An exposed phenylalanine on a β-strand marks this site on a peptidyl-prolyl cis-trans isomerase from Bacteroidia. The binder is a helical, 90-residue minibinder. All structures and outcomes here are model predictions, and experiments might disagree.

Target: MLGMLPLLLLINACSSDDPDERAIRDREKILEYLEENDLDYYELESGVFIVIEEEGTGSNPNENSTVRMSYQGYLLNGEMFDSATNVNIFLPNTVRGFRKGVVEFKRGGNGIILIPSALGYGTTGTGTVPRNSVLIFHVEIIDFT

Starting binder: DEMIDKDLLKVLEEILKEDPEAKKAYDNLSDEDKAKFRKLFIKYVKNTGNLPELERVIAELEELLKGDPEAFEILLEFLIKNFPPSQPHQ

Predicted starting complex, target first:
């Protein structure tokens, strides 16, 4: 009886708030999404996933660029939490996962950025985005400087 | 960073060309007030994810343009249209 209590405590000590476990779960959720939708993708070293739907032309923006673009942001459950059309985005202000994803697209390109929660709004969330949310951004790059 | 600021000022020039009303309001500013507006533009863009600081920048813009409330409204709407505060900010 007493020997089972320490084991139970060890099981409970691996809480859902462990950053390493959360990163694994987020990655699994992203992979499930990609497989369920039969999407061709690649994974960045950061853990961001990229789907190129239209390649575009020329060079890529960098993480210090201002990018003219359109986007729609979704949660995994399909709820849209944000969108904008033909706006300028100063990439240094954006969540890390968004910035790392946008620089993968060329002028006129479009596709999908999938962001684990640690590279999105994290454990805090926003008013419209719950804590620990994976983010899915559909993006279209119009121009950049 | 001076290069980032230079690039942002190029963006300002480009988006003013696309907005005749904002360009007219900007062009009517004195050279001194244009320089102040350009500094406020950079602050605005760099703080679009920081609402308290953005409100400070907007207050500075209002003070700059206190003699011309119509110009303030035009240029504020121009900033918000081109750089909405509700972007995917940190």
């Amino acid at each position: 009886m007493l020997g089972m209590l320490p084991l139970l405590l060890l099981i409970n000590a691996c809480s859902s708030d462990d950053p390493d476990e959360r990163a694994i779960r987020d990655r699994e959720k992203i992979l499930e999404y990609l497989e369920e939708n039969d999407l061709d993708y690649y994974e960045l070293e950061s853990g961001v996933f990229i789907v190129i739907e239209e390649e575009g032309t020329g060079s890529n923006p960098n993480e210090n660029s201002t990018v003219r673009m359109s986007y729609q942001g979704y949660l995994l459950n399909g709820e849209m939490f944000d969108s904008a059309t033909n706006v300028n985005i100063f990439l240094p202000n954006t969540v890390r996962g968004f910035r790392k994803g946008v620089v993968e697209f060329k002028r006129g390109g479009n596709g999908i950025i999938l962001i684990p929660s640690a590279l999105g709004y994290g454990t805090t969330g926003t008013g419209t985005v719950p804590r620990n949310s994976v983010l899915i951004f559909h993006v279209e790059i119009i121009d950049f400087t | 960073d001076e290069m980032i600021d230079k690039d942002l000022l190029k963006v300002l020039e480009e988006i003013l060309k696309e907005d005749p009303e904002a360009k007219k309001a900007y062009d009517n500013l004195s050279d001194e007030d244009k320089a102040k507006f350009r500094k406020l533009f950079i602050k605005y863009v760099k703080n679009t994810g920081n609402l308290p600081e953005l409100e400070r920048v907007i207050a500075e813009l209002e003070e700059l343009l206190k003699g011309d409330p119509e110009a303030f409204e035009i240029l504020l709407e121009f900033l918000i249209k081109n750089f909405p505060p509700s972007q995917p900010h940190q």

That phenylalanine is the target's Phe90, and the binder's helices 1 and 3 rest against it. Helix 5 meets the target's Asn88, and the C-terminal tail runs on toward the target's Tyr71, Phe98 and Phe137. Throughout, edited residues belong to the binder, and the residues they touch belong to the target. The starting design is the first lead.

Trial 1 is D7N+Q87M. Asp7 in helix 1 grazes Thr145, while Gln87 in the tail touches Ile89 and hydrogen-bonds to the Asn88 backbone. Predicted affinity improves, and both edits carry forward. Asn7 still only grazes Thr145, but Met87 lies against Phe81, Asp82, Tyr121, Thr126 and Val129, its backbone bonding to Tyr71 and Asp82. The binder's Lys46 and His89 gain backbone bonds to Asn93 and Tyr121, respectively. A better-seated tail is a plausible cause, though neither edit is tested alone.

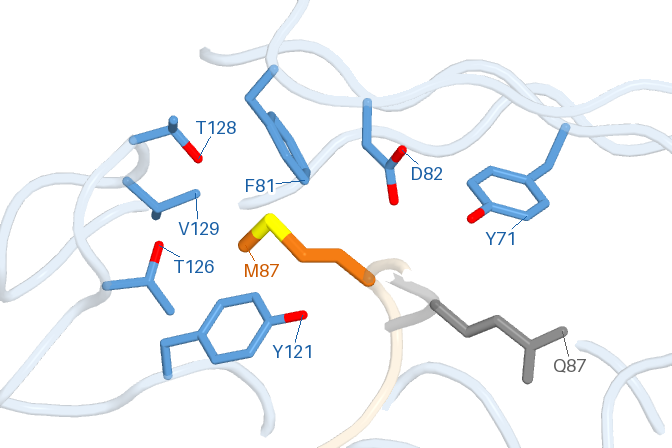
Q87M, with the old side chain gray, the new one orange, and target residues including Tyr71, Phe81 and Tyr121 blue. Throughout, dashed lines are the polar contacts of just the one model drawn; a bond that most other predictions lack is treated as absent in the text.

Trial 2 is L29M+F83V. Leu29, in a loop, has no lasting target contact, and Phe83, just past helix 5, rests on Thr66 and Asn88. With these edits, binding is expected to weaken sharply, so the lead stays. The variant cannot be placed reliably on the target, and either edit could be responsible.

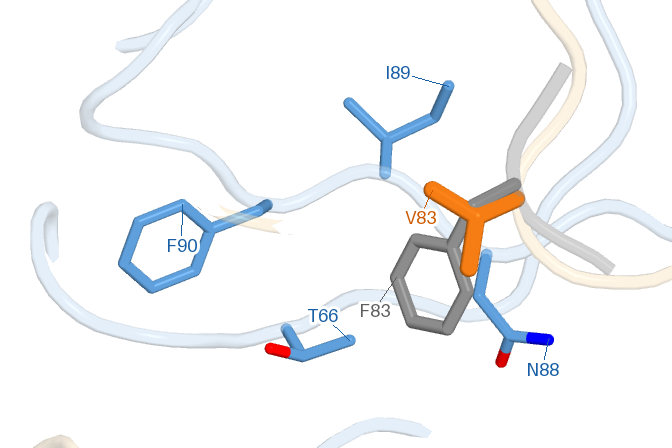
F83V overlaid on the lead's pose, near target Thr66, Asn88 and Phe90.

Trial 3, N28S+F83V, pairs the same replacement of Phe83 with a change at Asn28, a helix 2 residue without steady target contact. The variant's modelled affinity seems far lower than the current lead's, and its placement is again uncertain. Suspicion falls on the shared loss of the ring, at least in this background.

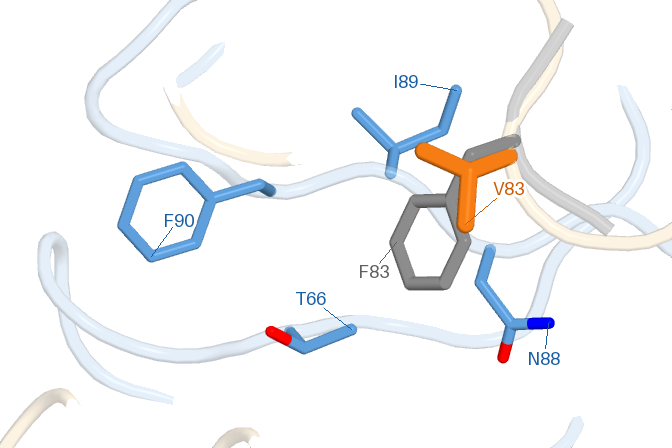
F83V overlaid on the lead's pose, beside target Asn88, Ile89 and Phe90.

Trial 4 is L8V+F83H. Leu8 in helix 1 leans on Phe90, and Phe83 covers Thr66 and Asn88. If tested, the variant is predicted to fall far behind the current lead. No dependable pose emerges. Shortening one hydrophobic side chain while making another polar may loosen this patch.

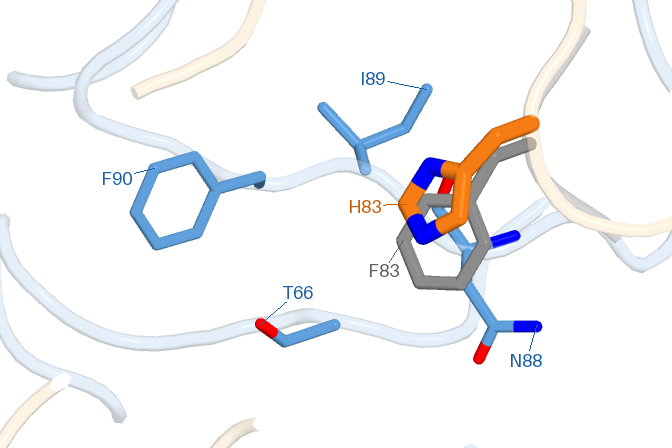
F83H overlaid on the lead's pose, near target Thr66, Asn88 and Phe90.

Trial 5 is I15H+S86H. Ile15 in helix 1 brushes Arg68 and Asn88, and Ser86 in the tail brushes Tyr71 and Asp82. The variant's predicted hold on the target is much weaker, with no trustworthy pose. Such light contacts do not explain so large a loss.

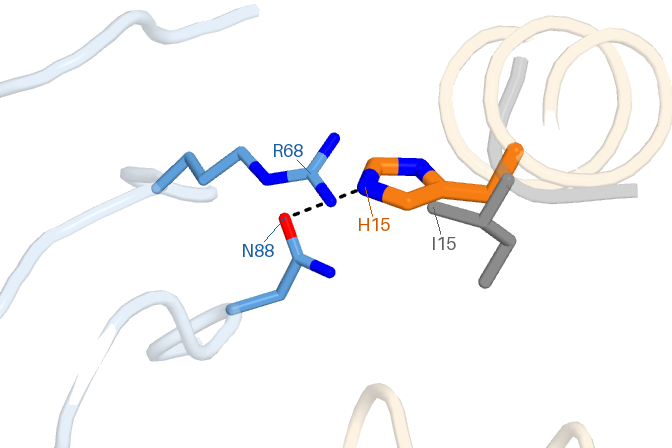
I15H beside target Arg68 and Asn88.

Trial 6 is E14Q+E55K+V57I+F83V. Glu14 in helix 1 and Glu55 and Val57 in helix 4 have no steady target contact, while Phe83 still covers Thr66 and Asn88. Computed affinity improves, and all four edits enter the lead.

Val83 only skims Asn88, and the other new residues stay clear of the target. The binder's Val11 gains contact with Asn88 but leaves Thr145, its Pro84 and Pro88 reach Ile89, and its Leu8 eases off Phe90. The ring at 83 is thus dispensable in this background. The accompanying edits remove negative charge and may alter helix packing, but the contacts do not show why the outcome differs.

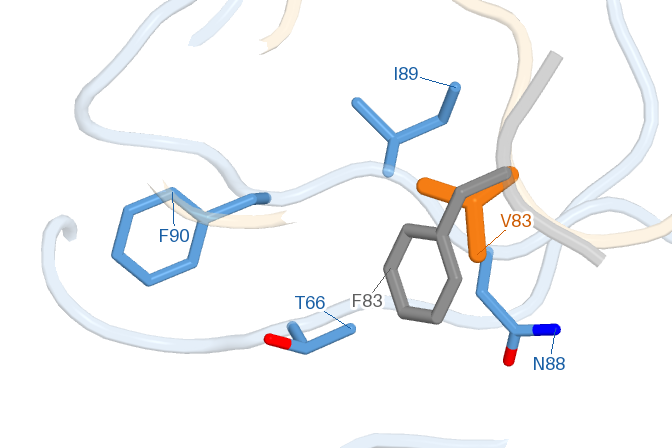
F83V with target Thr66, Asn88, Ile89 and Phe90.

Trial 7 is L8I+M87G. Leu8 now only brushes Thr66 and Phe90, while Met87 spreads over the patch around Phe81 and Tyr121. With these edits, binding is expected to strengthen, and the variant becomes the current lead.

Ile8 sits against Phe90, the binder's Asn7 gains a backbone bond to Thr145, and its Val11 returns to that threonine. Gly87 gives up the methionine's packing and bonds through its backbone to Tyr121, a partner the binder's His89 loses. A snugger helix 1, a more flexible tail, or both may outweigh the lost packing.

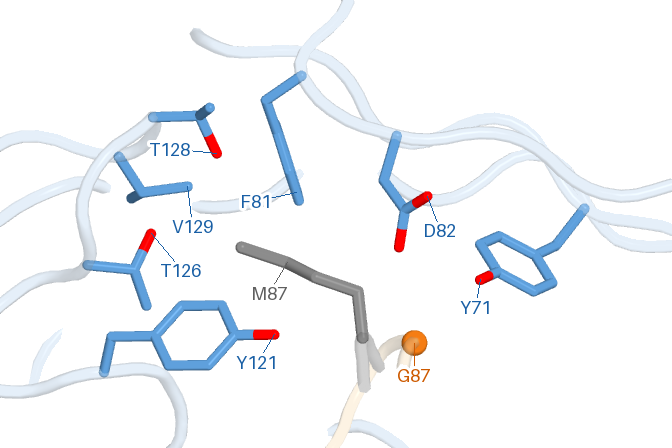
M87G with target Tyr71, Phe81, Asp82 and Tyr121.

Trial 8 is I4M+E18G+K46V+Q90L. In helix 1, Ile4 touches Asn64 and Phe90, and Glu18 forms a salt bridge with Arg68. Lys46 in helix 3 lies on Phe90, and both it and the terminal Gln90 make backbone bonds to Asn93. Modelled affinity appears far lower than the current lead's. Met4, Val46 and Leu90 preserve these contacts, and Leu90 adds Val95, but Gly18 loses the salt bridge. That loss is the likeliest cause, and glycine may also destabilize the helix.

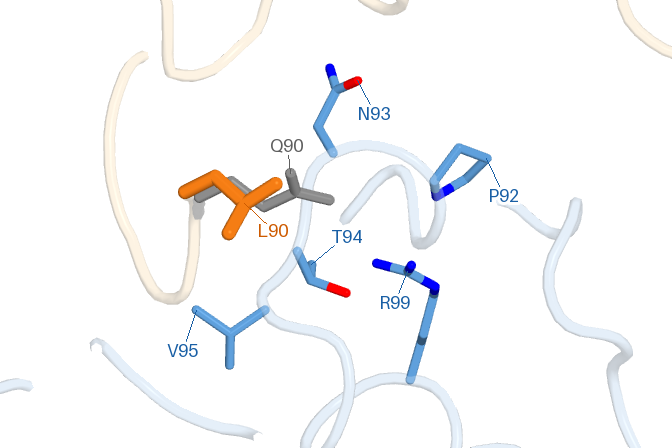
Q90L near target Asn93, Thr94 and Val95.

Trial 9 is I8L+P88F. Ile8 rests on Phe90. Pro88 in the tail nestles among Tyr71, Ile89, Phe98 and Phe137 and shares a backbone hydrogen bond with Val95. The variant is predicted to come out behind the current lead. Leu8 keeps Phe90, though the binder's Asn7 loses its bond to Thr145. Phe88 adds Thr94 and trades the Val95 bond for bonds to Asp82 and Tyr121. Proline's compact, rigid ring may suit this pocket better, as befits an enzyme that acts on prolines.

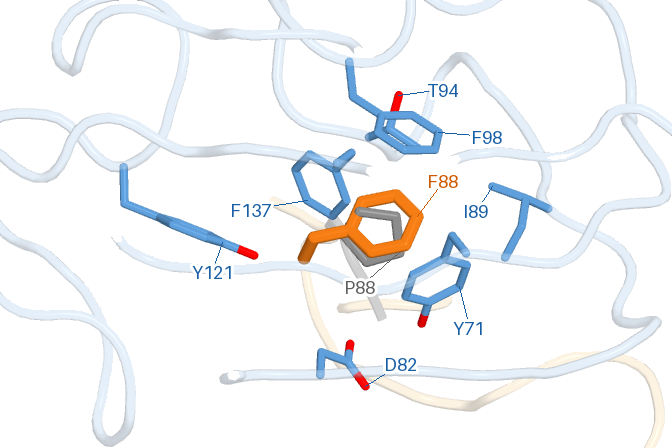
P88F among target Tyr71, Ile89, Phe98 and Phe137.

Trial 10, E77K+P88F, combines the same swap of the pocket proline with a change at Glu77, a helix 5 residue that does not engage the target. The predicted hold is weaker. Lys77 makes no steady contact either, while Phe88 reaches Thr94 and Tyr121 but loses Ile89 and the Val95 bond. Two declines with different partner edits point toward P88F.

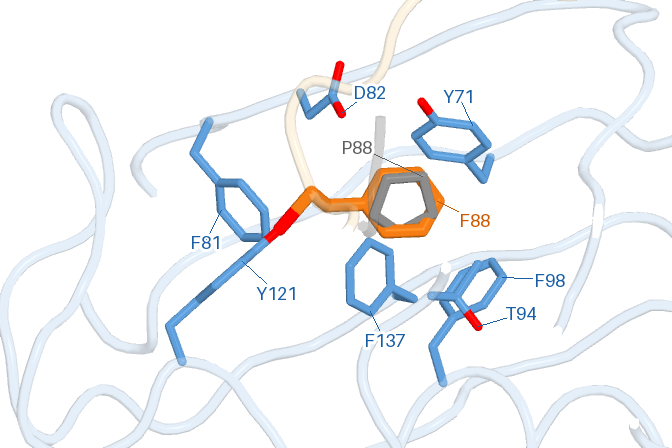
P88F among target Tyr71, Thr94, Phe98 and Tyr121.

Trial 11 is V11R+H89N. Val11 in helix 1 fits against Thr66, Asn88 and Thr145, and His89 in the tail touches Asn93. Predicted affinity worsens greatly, and the complex has no reliable arrangement. A long, positive arginine may fit poorly in a valine's space near the target's Arg68, although H89N could contribute.

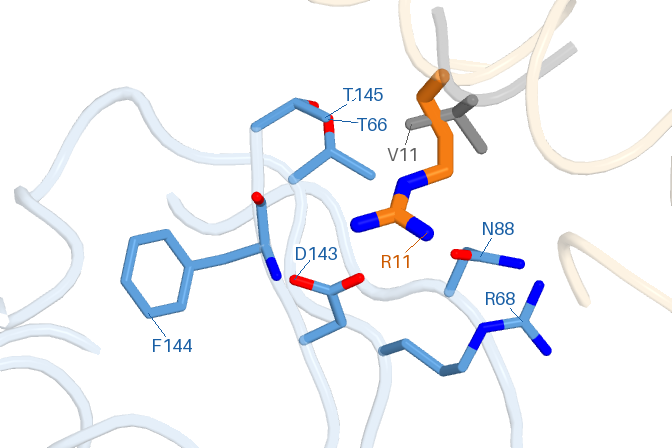
V11R near target Thr66, Arg68, Asn88 and Thr145.

Trial 12 is N7E+L12F+Q14E+P88F. In helix 1, Asn7 touches and bonds to Thr145, Leu12 has no lasting target contact, and Gln14 grazes Asp143. Pro88 occupies the aromatic pocket. With these edits, binding is expected to weaken sharply. No convincing pose is found, so causes are speculative: new acids near Asp143 and the target's C-terminus may compound the loss of proline.

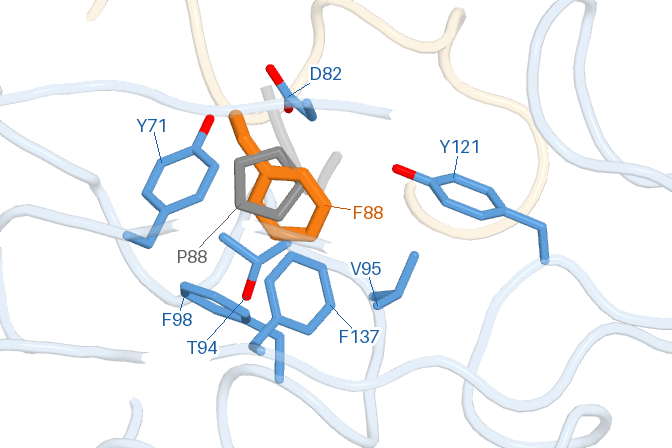
P88F with target Tyr71, Val95, Phe98 and Phe137.

Trial 13 is V45F+P88Y. Val45 in helix 3 lies on Phe90 with a backbone bond to Asn93, and Pro88 sits in its pocket. Computed affinity seems far below the current lead's. Phe45 spreads onto Thr66, Asn88 and Ile89, while the binder's Ile4, Asn7 and Ile8 lose contacts with Asn64, Thr145 and Phe90, respectively. The ring may be wedging helix 1 away. Tyr88, like phenylalanine, gains Thr94 and Tyr121 but loses the Val95 bond.

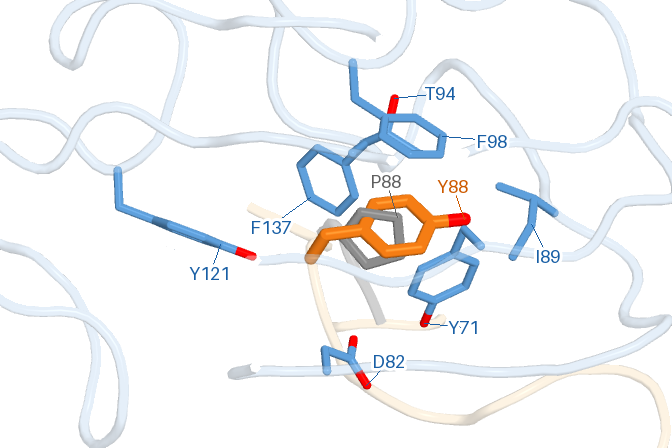
P88Y among target Tyr71, Phe98, Tyr121 and Phe137.

Trial 14 is E18K+K46I. Glu18 pairs with Arg68, and Lys46 contacts Phe90 and Asn93. If tested, the variant is predicted to trail the current lead by a wide margin. Its position on the target is unresolved. Charge reversal opposite Arg68 is a likely cause, though a β-branched residue at 46 may also hurt.

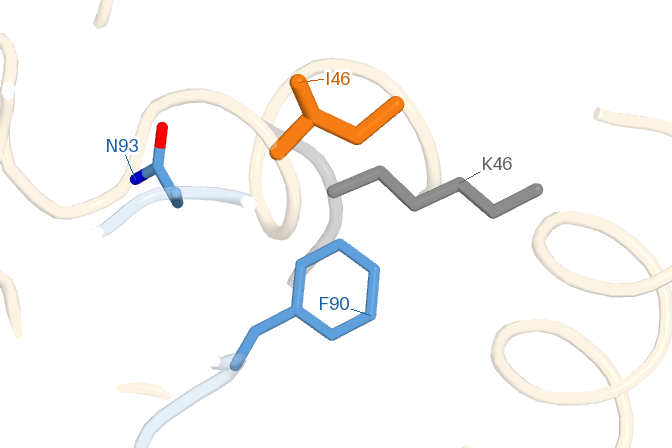
K46I beside target Phe90 and Asn93.

Trial 15 is Q14M+E18R. Gln14 skims Asp143, and Glu18 holds the salt bridge. The modelled hold on the target is much weaker. Met14 makes only glancing contact with Asp143 and Thr145, while Arg18 lies against Arg68, bringing like charges together. Attraction turned to repulsion probably accounts for the drop.

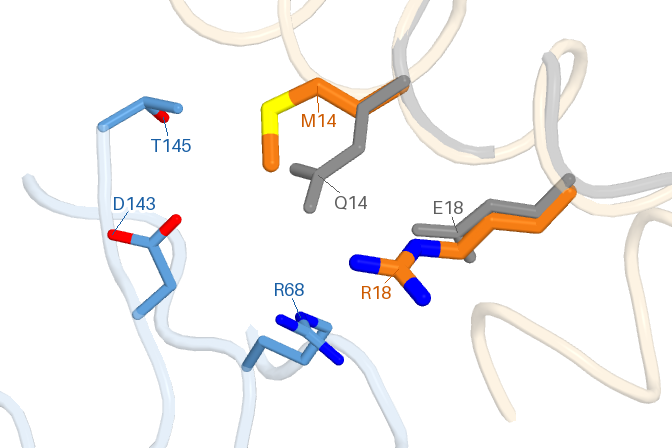
E18R and Q14M with target Arg68, Asp143 and Thr145.

Trial 16 is I8M+V11L+E18G+P88L. Ile8 touches Phe90, Val11 meets Thr66, Asn88 and Thr145, Glu18 pairs with Arg68, and Pro88 fills the pocket. Predicted affinity worsens greatly. Met8 keeps Phe90, but Leu11 loses Thr145 and Gly18 loses the salt bridge. Leu88 retains the pocket contacts and Val95 bond and adds Thr94, Asp82 and Tyr121, yet the binder's Gly87 and Gln90 lose their backbone bonds. The missing salt bridge and a shifted tail may both matter.

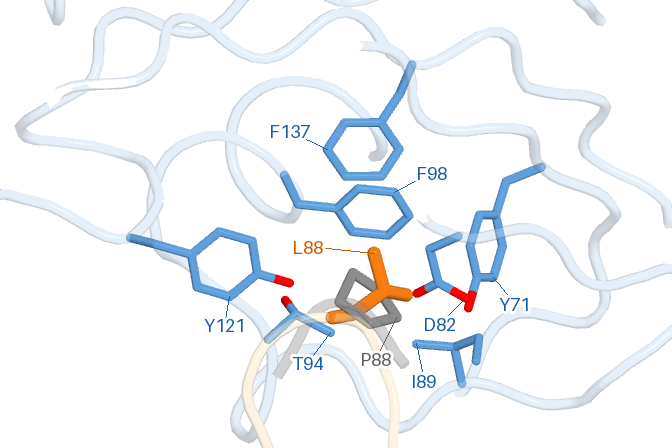
P88L among target Tyr71, Ile89, Phe98 and Phe137.

Trial 17 is N82Y+G87Y. Asn82 in helix 5 makes backbone hydrogen bonds with Asn88, and Gly87 makes one with Tyr121. With these edits, binding is expected to weaken sharply. Tyr82 keeps its bonds. Tyr87 leaves Tyr121 for Tyr71, Ile89, Asn93 and Thr94 and bonds to the Phe90 backbone, while the binder's Pro88 loses Ile89. The new ring may crowd the proline's seat.

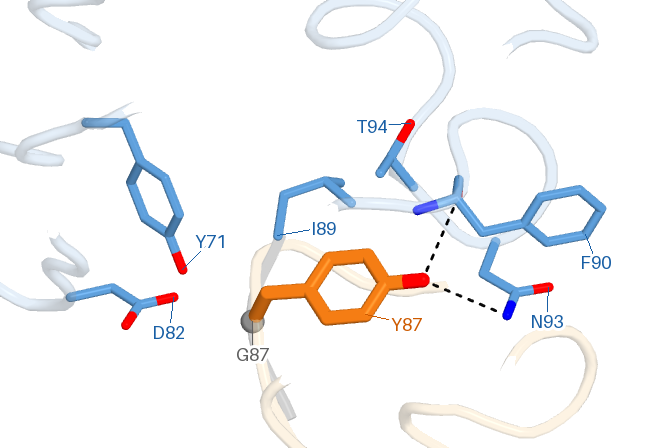
G87Y near target Tyr71, Ile89, Asn93 and Thr94.

The best design overall comes from trial 7 and carries D7N+L8I+E14Q+E55K+V57I+F83V+Q87G. It is predicted to bind far better than the start, with a confidently modelled interface.

Final binder: DEMIDKNILKVLEQILKEDPEAKKAYDNLSDEDKAKFRKLFIKYVKNTGNLPELKRIIAELEELLKGDPEAFEILLEFLIKNVPPSGPHQ

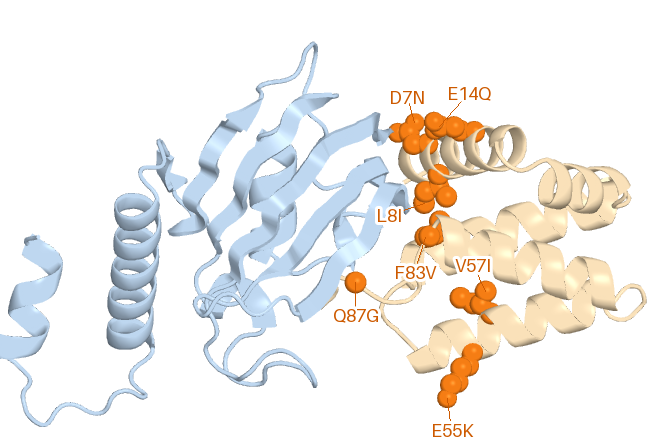
The final complex, with the target pale blue, the binder pale orange, and side chains that differ from the start as orange spheres.

Although every trial combines edits, the predictions favor a consistent pattern. The target's Phe90 wants aliphatic cover from the binder's Ile4, Ile8, Val45 and Lys46. The nearby Thr66, Asn88 and Thr145 suit a small hydrophobic residue such as the binder's Val11, and Arg68 wants an acid at binder position 18. The target's aromatic pocket prefers proline at binder position 88, with glycine favored just before it. Backbone hydrogen bonds complete the interface, running from binder positions 45, 46, 48 and 90 to Asn93, from 82 to Asn88, and from 7 to Thr145.

The predictions argue against glycine or a positive charge at binder position 18, larger side chains at 11, 45 and 88, and tyrosine at 87. They also caution against choosing bulk for its extra contacts, since added packing here often comes with losses elsewhere.